Design review of a minibinder against a bacterial carboxymuconolactone decarboxylase family protein

The target is a bacterial protein of the carboxymuconolactone decarboxylase family, and the sequence used here may represent a single domain of it.

Target sequence: MPTQKLPIPFQQFTQRFPEAHAAYERLGEACHASGPLQAKTRELVQLGMAIGIRSEGAVHAHVRKALEAGASPEEIRHAVLLGLPTLGWPTTVAAFTWIGDILKSRPKPHTKKRVRV

Starting binder, a minibinder of 65 residues: SYDFSNPDVMENMLDMFNFILERVSNEALSVGLSEEDKEFLRQLREAYEAGDEARMRELIKAVFQ

Folding the sequences together gives this model.
């Protein structure tokens, strides 16, 4: 199984290994294009996988992508809850904390600092 | 263990328990839990149904800190 506890050296990886990064990106695009799941469903499925391997960074990434694809915070919380019977309380509590890192950092209309349109 | 000096930690846990308790019975949640954890859930739901957030915060802190 891949080790998912490493720090987030992704920018360093992409700068040092641009050819591997490009191949990795092409694989992701191919997997996304190969099936009928719409983007929101796909990102919620991948969120579940990220929780299962306890990868905090992957959880953060798929929460962001799920939001971009139109998932509500409540749908994201429900996706985490679905794992409780399989993954247990410790993993599920951690996952709730990890999604909270993203859901709380999302800008609200009244939190913009400088300019309103 | 969780660091409750960061207020976001408790808020995330309150959001979690509010979401879960609204949707899942203690009978279902208790499957496979120790008697201690079942008692925690019983007390937590009692506080939740009473709207007693201060009591919920105390119970959560006692278990997860």

The site is mostly helical. The target's L81, L84, W89, P90, V93, A94 and F96 give it a nonpolar surface, with E74, R77 and H78 earlier in the chain and T97, G100, D101 and K104 later. Its K113 and R116 lie in a loop near the C-terminus. The starting binder meets this site mainly through its first helix, with further contacts from helices 2 and 4 and from loops.

All structures and binding outcomes here are computed from models of the complex, and none is measured. Each trial makes one or more replacements in the template, meaning the best design so far, and is compared with it. Replacements are always in the binder.

Trial 1 swaps A28E into the starting design, and binding is predicted to stay about the same. Neither alanine nor glutamate at this helix 2 position makes steady contact with the target, which probably explains why the new charge is tolerated. Elsewhere, the binder's N12 gains a hydrogen bond to the backbone of target T97 and contact with G100, and the binder's F19 reaches target F96, without a clear overall benefit. The template is unchanged.

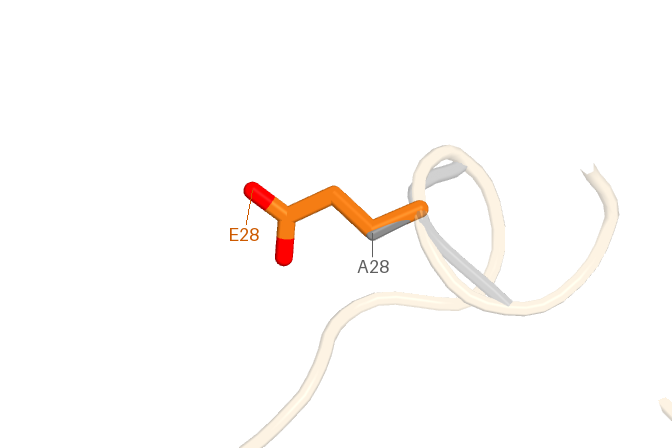
A28E, with the old side chain in gray and the new one in orange; target residues are blue in the close-ups, but none is near enough to appear here. In every panel, a dashed line is a polar contact in that particular model; the text follows the consensus of the predictions, so the two can differ.

Trial 2 applies I20R and yields a far looser predicted binder. In the template, I20 of helix 1 rests against the target's L81 and W89. The arginine variant cannot be placed on the target with confidence, so its contacts are unknown. The likely problem is that a long, charged side chain is costly to bury between a leucine and a tryptophan, where isoleucine fits naturally. I20 stays.

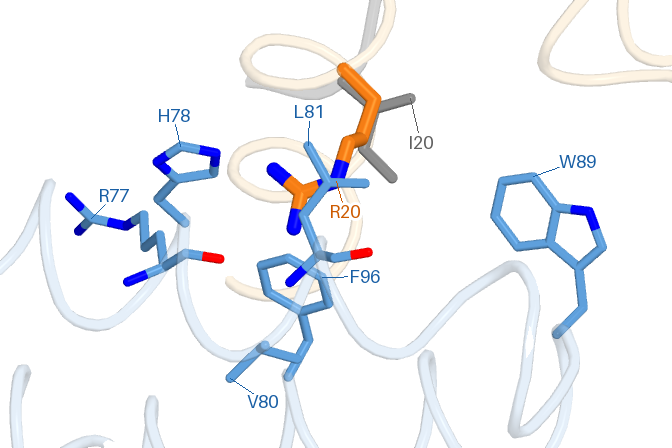
I20R laid onto the earlier pose, among target R77, H78, V80, L81, W89 and F96.

In trial 3, the M13L variant, the modeled interaction is strengthened. Methionine at this helix 1 position only grazes the target's V93, whereas leucine sits against T97. Leucine favors helices and has fewer rotatable bonds, so it may offer a better-defined surface to the threonine. The new contacts of binder N12 and F19 seen in trial 1 also appear, but as they brought no clear gain there, they are an unlikely explanation by themselves. M13L enters the template.

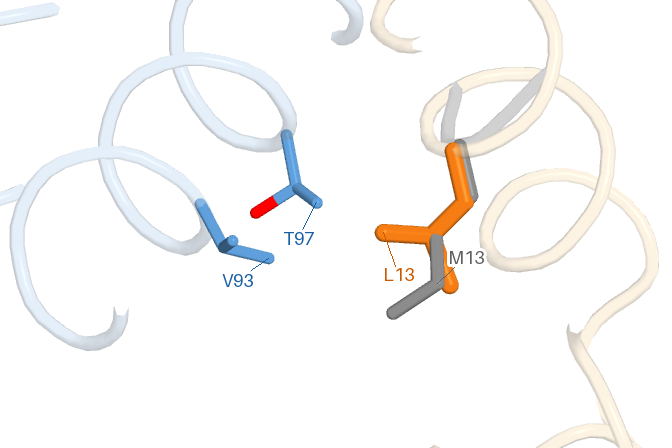
M13L beside target V93 and T97, with the old binder laid onto the new pose.

Trial 4 introduces L33A, which impairs predicted binding. In this template the loop residue L33 lightly brushes the target's W89, and alanine has no lasting contact at all. So faint a contact is only a partial explanation, and the leucine may also support the binder's own structure around the tryptophan. L33 is retained.

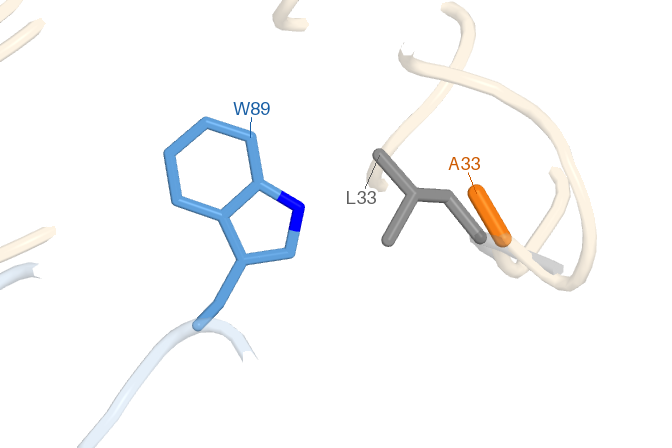
L33A near target W89.

Trial 5 applies D15Q+M16I, giving a binder expected to be much weaker. In the template's helix 1, D15 forms a salt bridge with the target's K108, and M16 lies across V93 and F96. The variant has no reliable pose. Glutamine gives up the charge needed for the salt bridge, while isoleucine branches close to the backbone and may be unable to follow methionine's path over the target. Either could be responsible, and both are discarded.

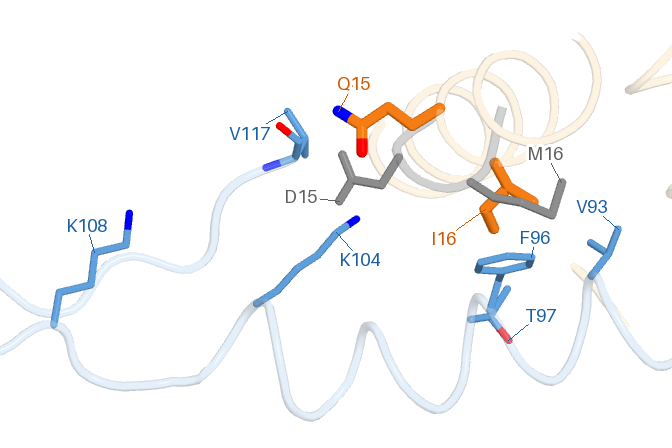
D15Q+M16I with target V93, F96, T97, K104, K108 and V117.

In trial 6, with D8G+M16K, the computed interaction is greatly weakened. The binder's D8, also in helix 1, had been touching the target's K104, and M16 had been covering V93 and F96. Again the model finds no dependable placement. Glycine removes an acidic side chain and tends to loosen a helix, and lysine brings a charge to a nonpolar patch. Both variants that replace M16 fare badly, which suggests that it matters, but each carries another replacement. Neither D8G nor M16K is kept.

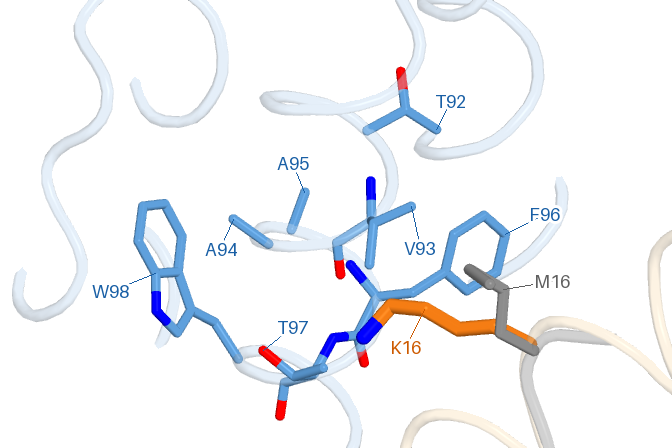
M16K laid onto the earlier pose, against the target stretch from T92 to W98.

Trial 7 swaps in D8Y, which is predicted to reduce binding. Aspartate contacts the target's K104, while tyrosine finds no steady partner. A small, negatively charged side chain appears to suit the neighborhood of this lysine better than a large neutral ring does. The template keeps D8.

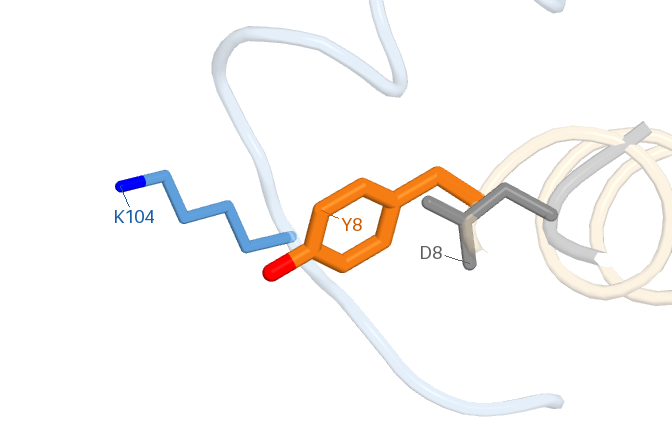
D8Y next to target K104.

Trial 8 applies N12Q and yields a tighter binder in the model. Asparagine in helix 1 already hydrogen-bonds to the backbone of the target's T97 and lies against T97 and G100. Glutamine preserves all of this and adds a hydrogen bond to D101. Its extra methylene group plausibly lets the amide reach the aspartate while staying close to the target's backbone, which is accessible here partly because G100 has no side chain. N12Q is carried forward alongside M13L.

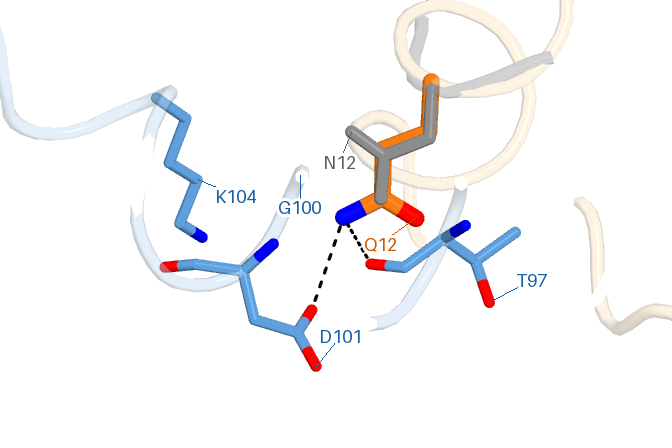
N12Q with target T97, G100, D101 and K104.

In trial 9, the F19Q variant, the predicted interaction is sharply weakened. The ring of F19 projects from helix 1 onto the target's R77, H78, L81 and F96. With glutamine, the position of the binder becomes uncertain. A broad, flat ring can cover aromatic and aliphatic neighbors together, including the stem of an arginine, and a narrow polar side chain probably cannot fill that space. F19 remains.

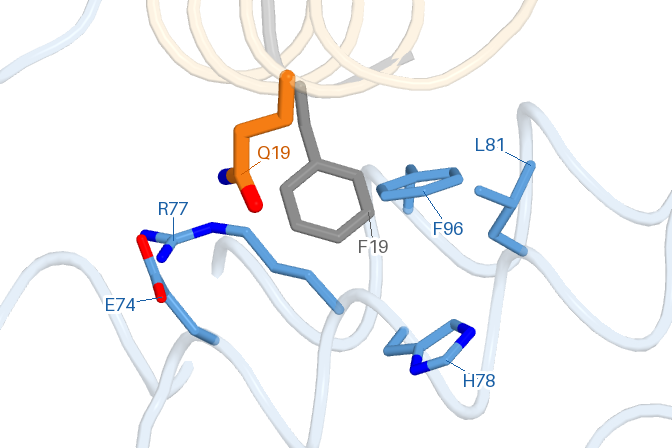
F19Q laid onto the earlier pose, with target E74, R77, H78, L81 and F96.

Trial 10 introduces Y2M, which lowers computed binding. Both tyrosine and methionine, in the binder's N-terminal loop, touch the target's V93, so the contacts do not account for the difference. The rigid ring or its hydroxyl may offer something that a flexible methionine lacks. Y2 is kept.

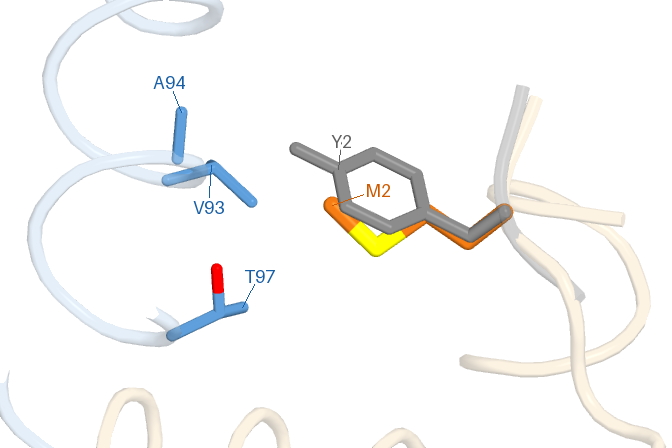
Y2M beside target V93, A94 and T97.

Trial 11 applies F64N, producing a looser predicted binder. F64 reaches from helix 4 to the target's V93, and the shorter, polar asparagine loses that contact. The binder's Y2, M16 and F64 all converge on this valine, and the result suggests that it is best kept enclosed by large, mostly nonpolar side chains. The template is unchanged.

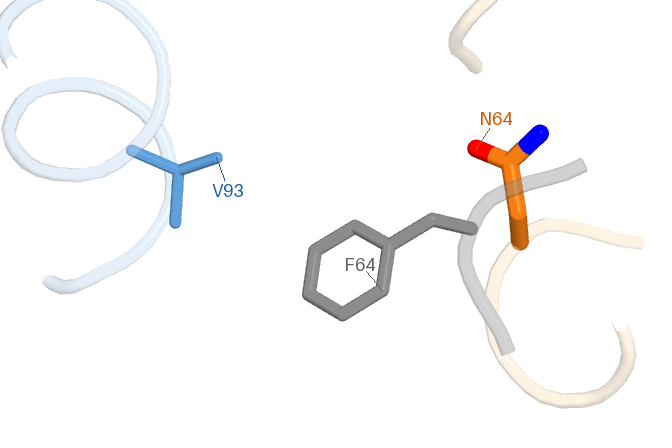
F64N near target V93.

In trial 12, with L29I+E49G, the modeled interaction is weakened. L29 in helix 2 lies against the target's W89. Isoleucine keeps that contact and adds a backbone hydrogen bond to W89, while the pose shifts and the binder's L33 settles against the same tryptophan. In helix 3, E49 has marginal contact with the target's V115 and R116, which glycine loses. The shift, or a glycine destabilizing helix 3, could outweigh the added contacts, but the replacements cannot be judged separately. Neither is adopted.

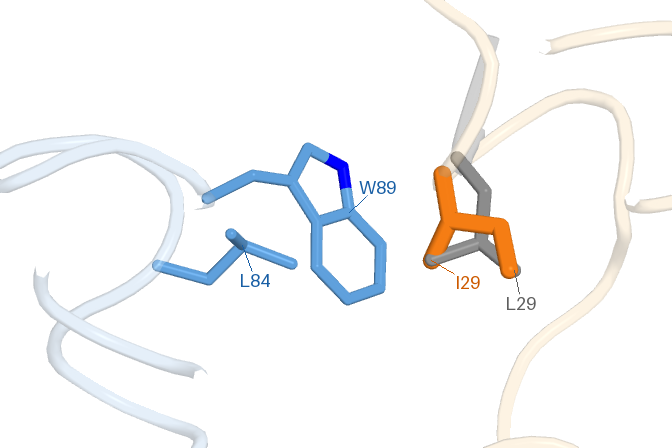
L29I with target L84 and W89.

Trial 13 swaps in V24L+A28E, which boosts predicted binding. Valine, in the loop after helix 1, scarcely reaches the target's L81, whereas the longer leucine makes full contact. E28 comes just within reach of the target's R116, where alanine had no steady contact. A28E alone made little difference in trial 1, so better coverage of L81 is the more plausible cause, although V24L is not tested alone and the template has since changed. Both replacements join the template.

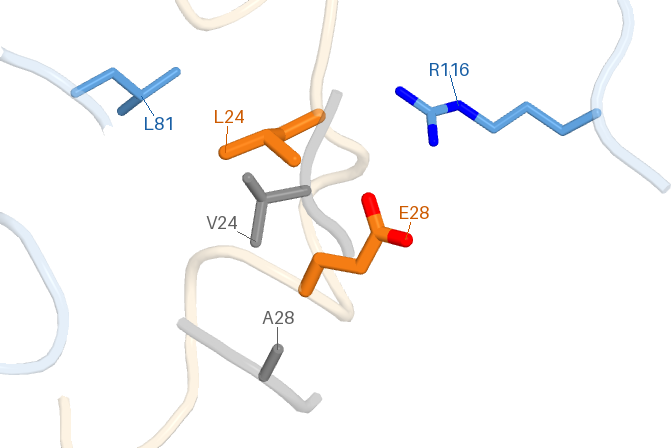
V24L+A28E with target L81 and R116.

Trial 14 applies F19N, and the resulting binder is predicted to be far looser. In this template F19 touches the target's E74 as well as R77, H78, L81 and F96. Asparagine, like glutamine before it, leaves the model without a trustworthy pose. Amides of either length fare poorly despite the polar residues nearby, which points to a need for the ring's bulk and nonpolar surface. F19 stays.

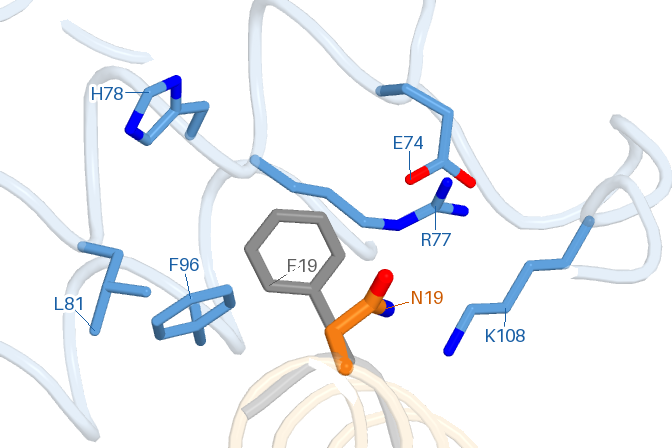
F19N laid onto the earlier pose, with target E74, R77, H78, L81, F96 and K108.

In trial 15, the E49D variant, the computed interaction is essentially preserved. E49 now just skims the target's K113, and the shorter aspartate makes no steady contact. That peripheral contact seems to contribute little, at least while the residue remains acidic. With no clear gain, the template keeps E49.

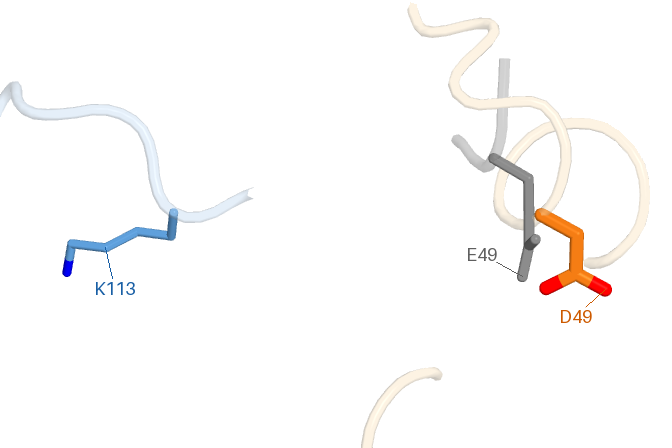
E49D near target K113.

Trial 16 swaps in Q12N, which severely impairs predicted binding. Asparagine retains the hydrogen bond to the backbone of target T97 and the contacts with T97 and G100, but loses the hydrogen bond to D101. This reverses trial 8 in a template that now includes V24L+A28E, and again glutamine is preferred. The agreement supports a role for reaching D101, although the contacts do not explain why the loss is larger than the earlier gain. Q12 is retained.

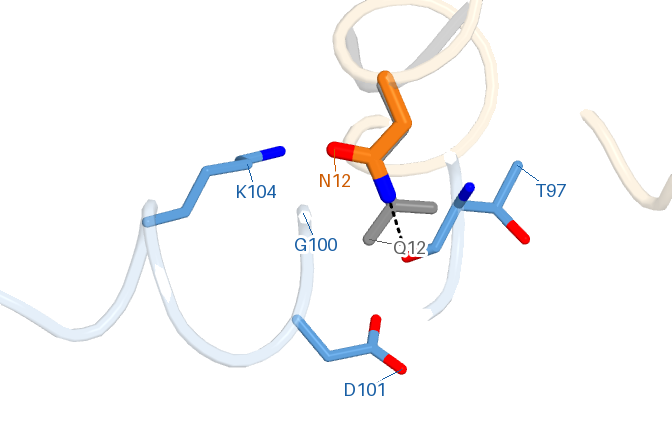
Q12N with target T97, G100, D101 and K104.

The best design overall comes from trial 13 and carries N12Q+M13L+V24L+A28E. It is predicted to bind far better than the starting design, and its interface is modeled with confidence.

Final binder: SYDFSNPDVMEQLLDMFNFILERLSNEELSVGLSEEDKEFLRQLREAYEAGDEARMRELIKAVFQ

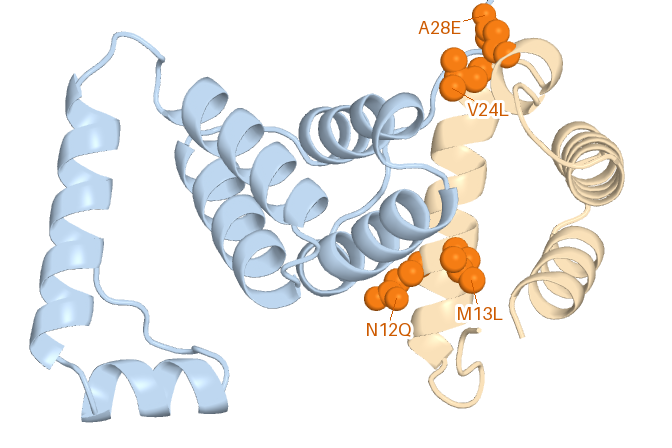
The whole final complex, with the target in pale blue, the binder in pale orange and the side chains that differ from the start as orange spheres.

Against this target, the predictions favor a helix that covers the nonpolar surface formed by L81, W89, V93 and F96. On the binder, that means a large ring at position 19, facing the target's R77, H78, L81 and F96, and an aliphatic side chain at position 20, against L81, W89 and F96. Leucine is preferred to methionine at 13 and probably to valine at 24, and M16 is worth keeping, though the evidence for it comes from paired replacements. Aromatic Y2 and F64 suit the target's V93, and L33 is favored over alanine near W89. The binder's F17 and L29 also contact W89, but neither is tested alone.

Around this core, the predictions favor polar side chains with suitable reach and charge: glutamine at binder position 12, linking the target's T97 backbone and D101, and aspartate at 8, which forms a salt bridge with K104 in the final model. The binder's R23 forms a salt bridge with target E74 and a backbone hydrogen bond with R116, but is never varied. Positions 28 and 49 tolerate the acidic replacements tried. The changes to avoid, on these predictions, are polar or charged side chains in the nonpolar core, small residues in place of the large ones around V93 and W89, and a shorter amide at position 12.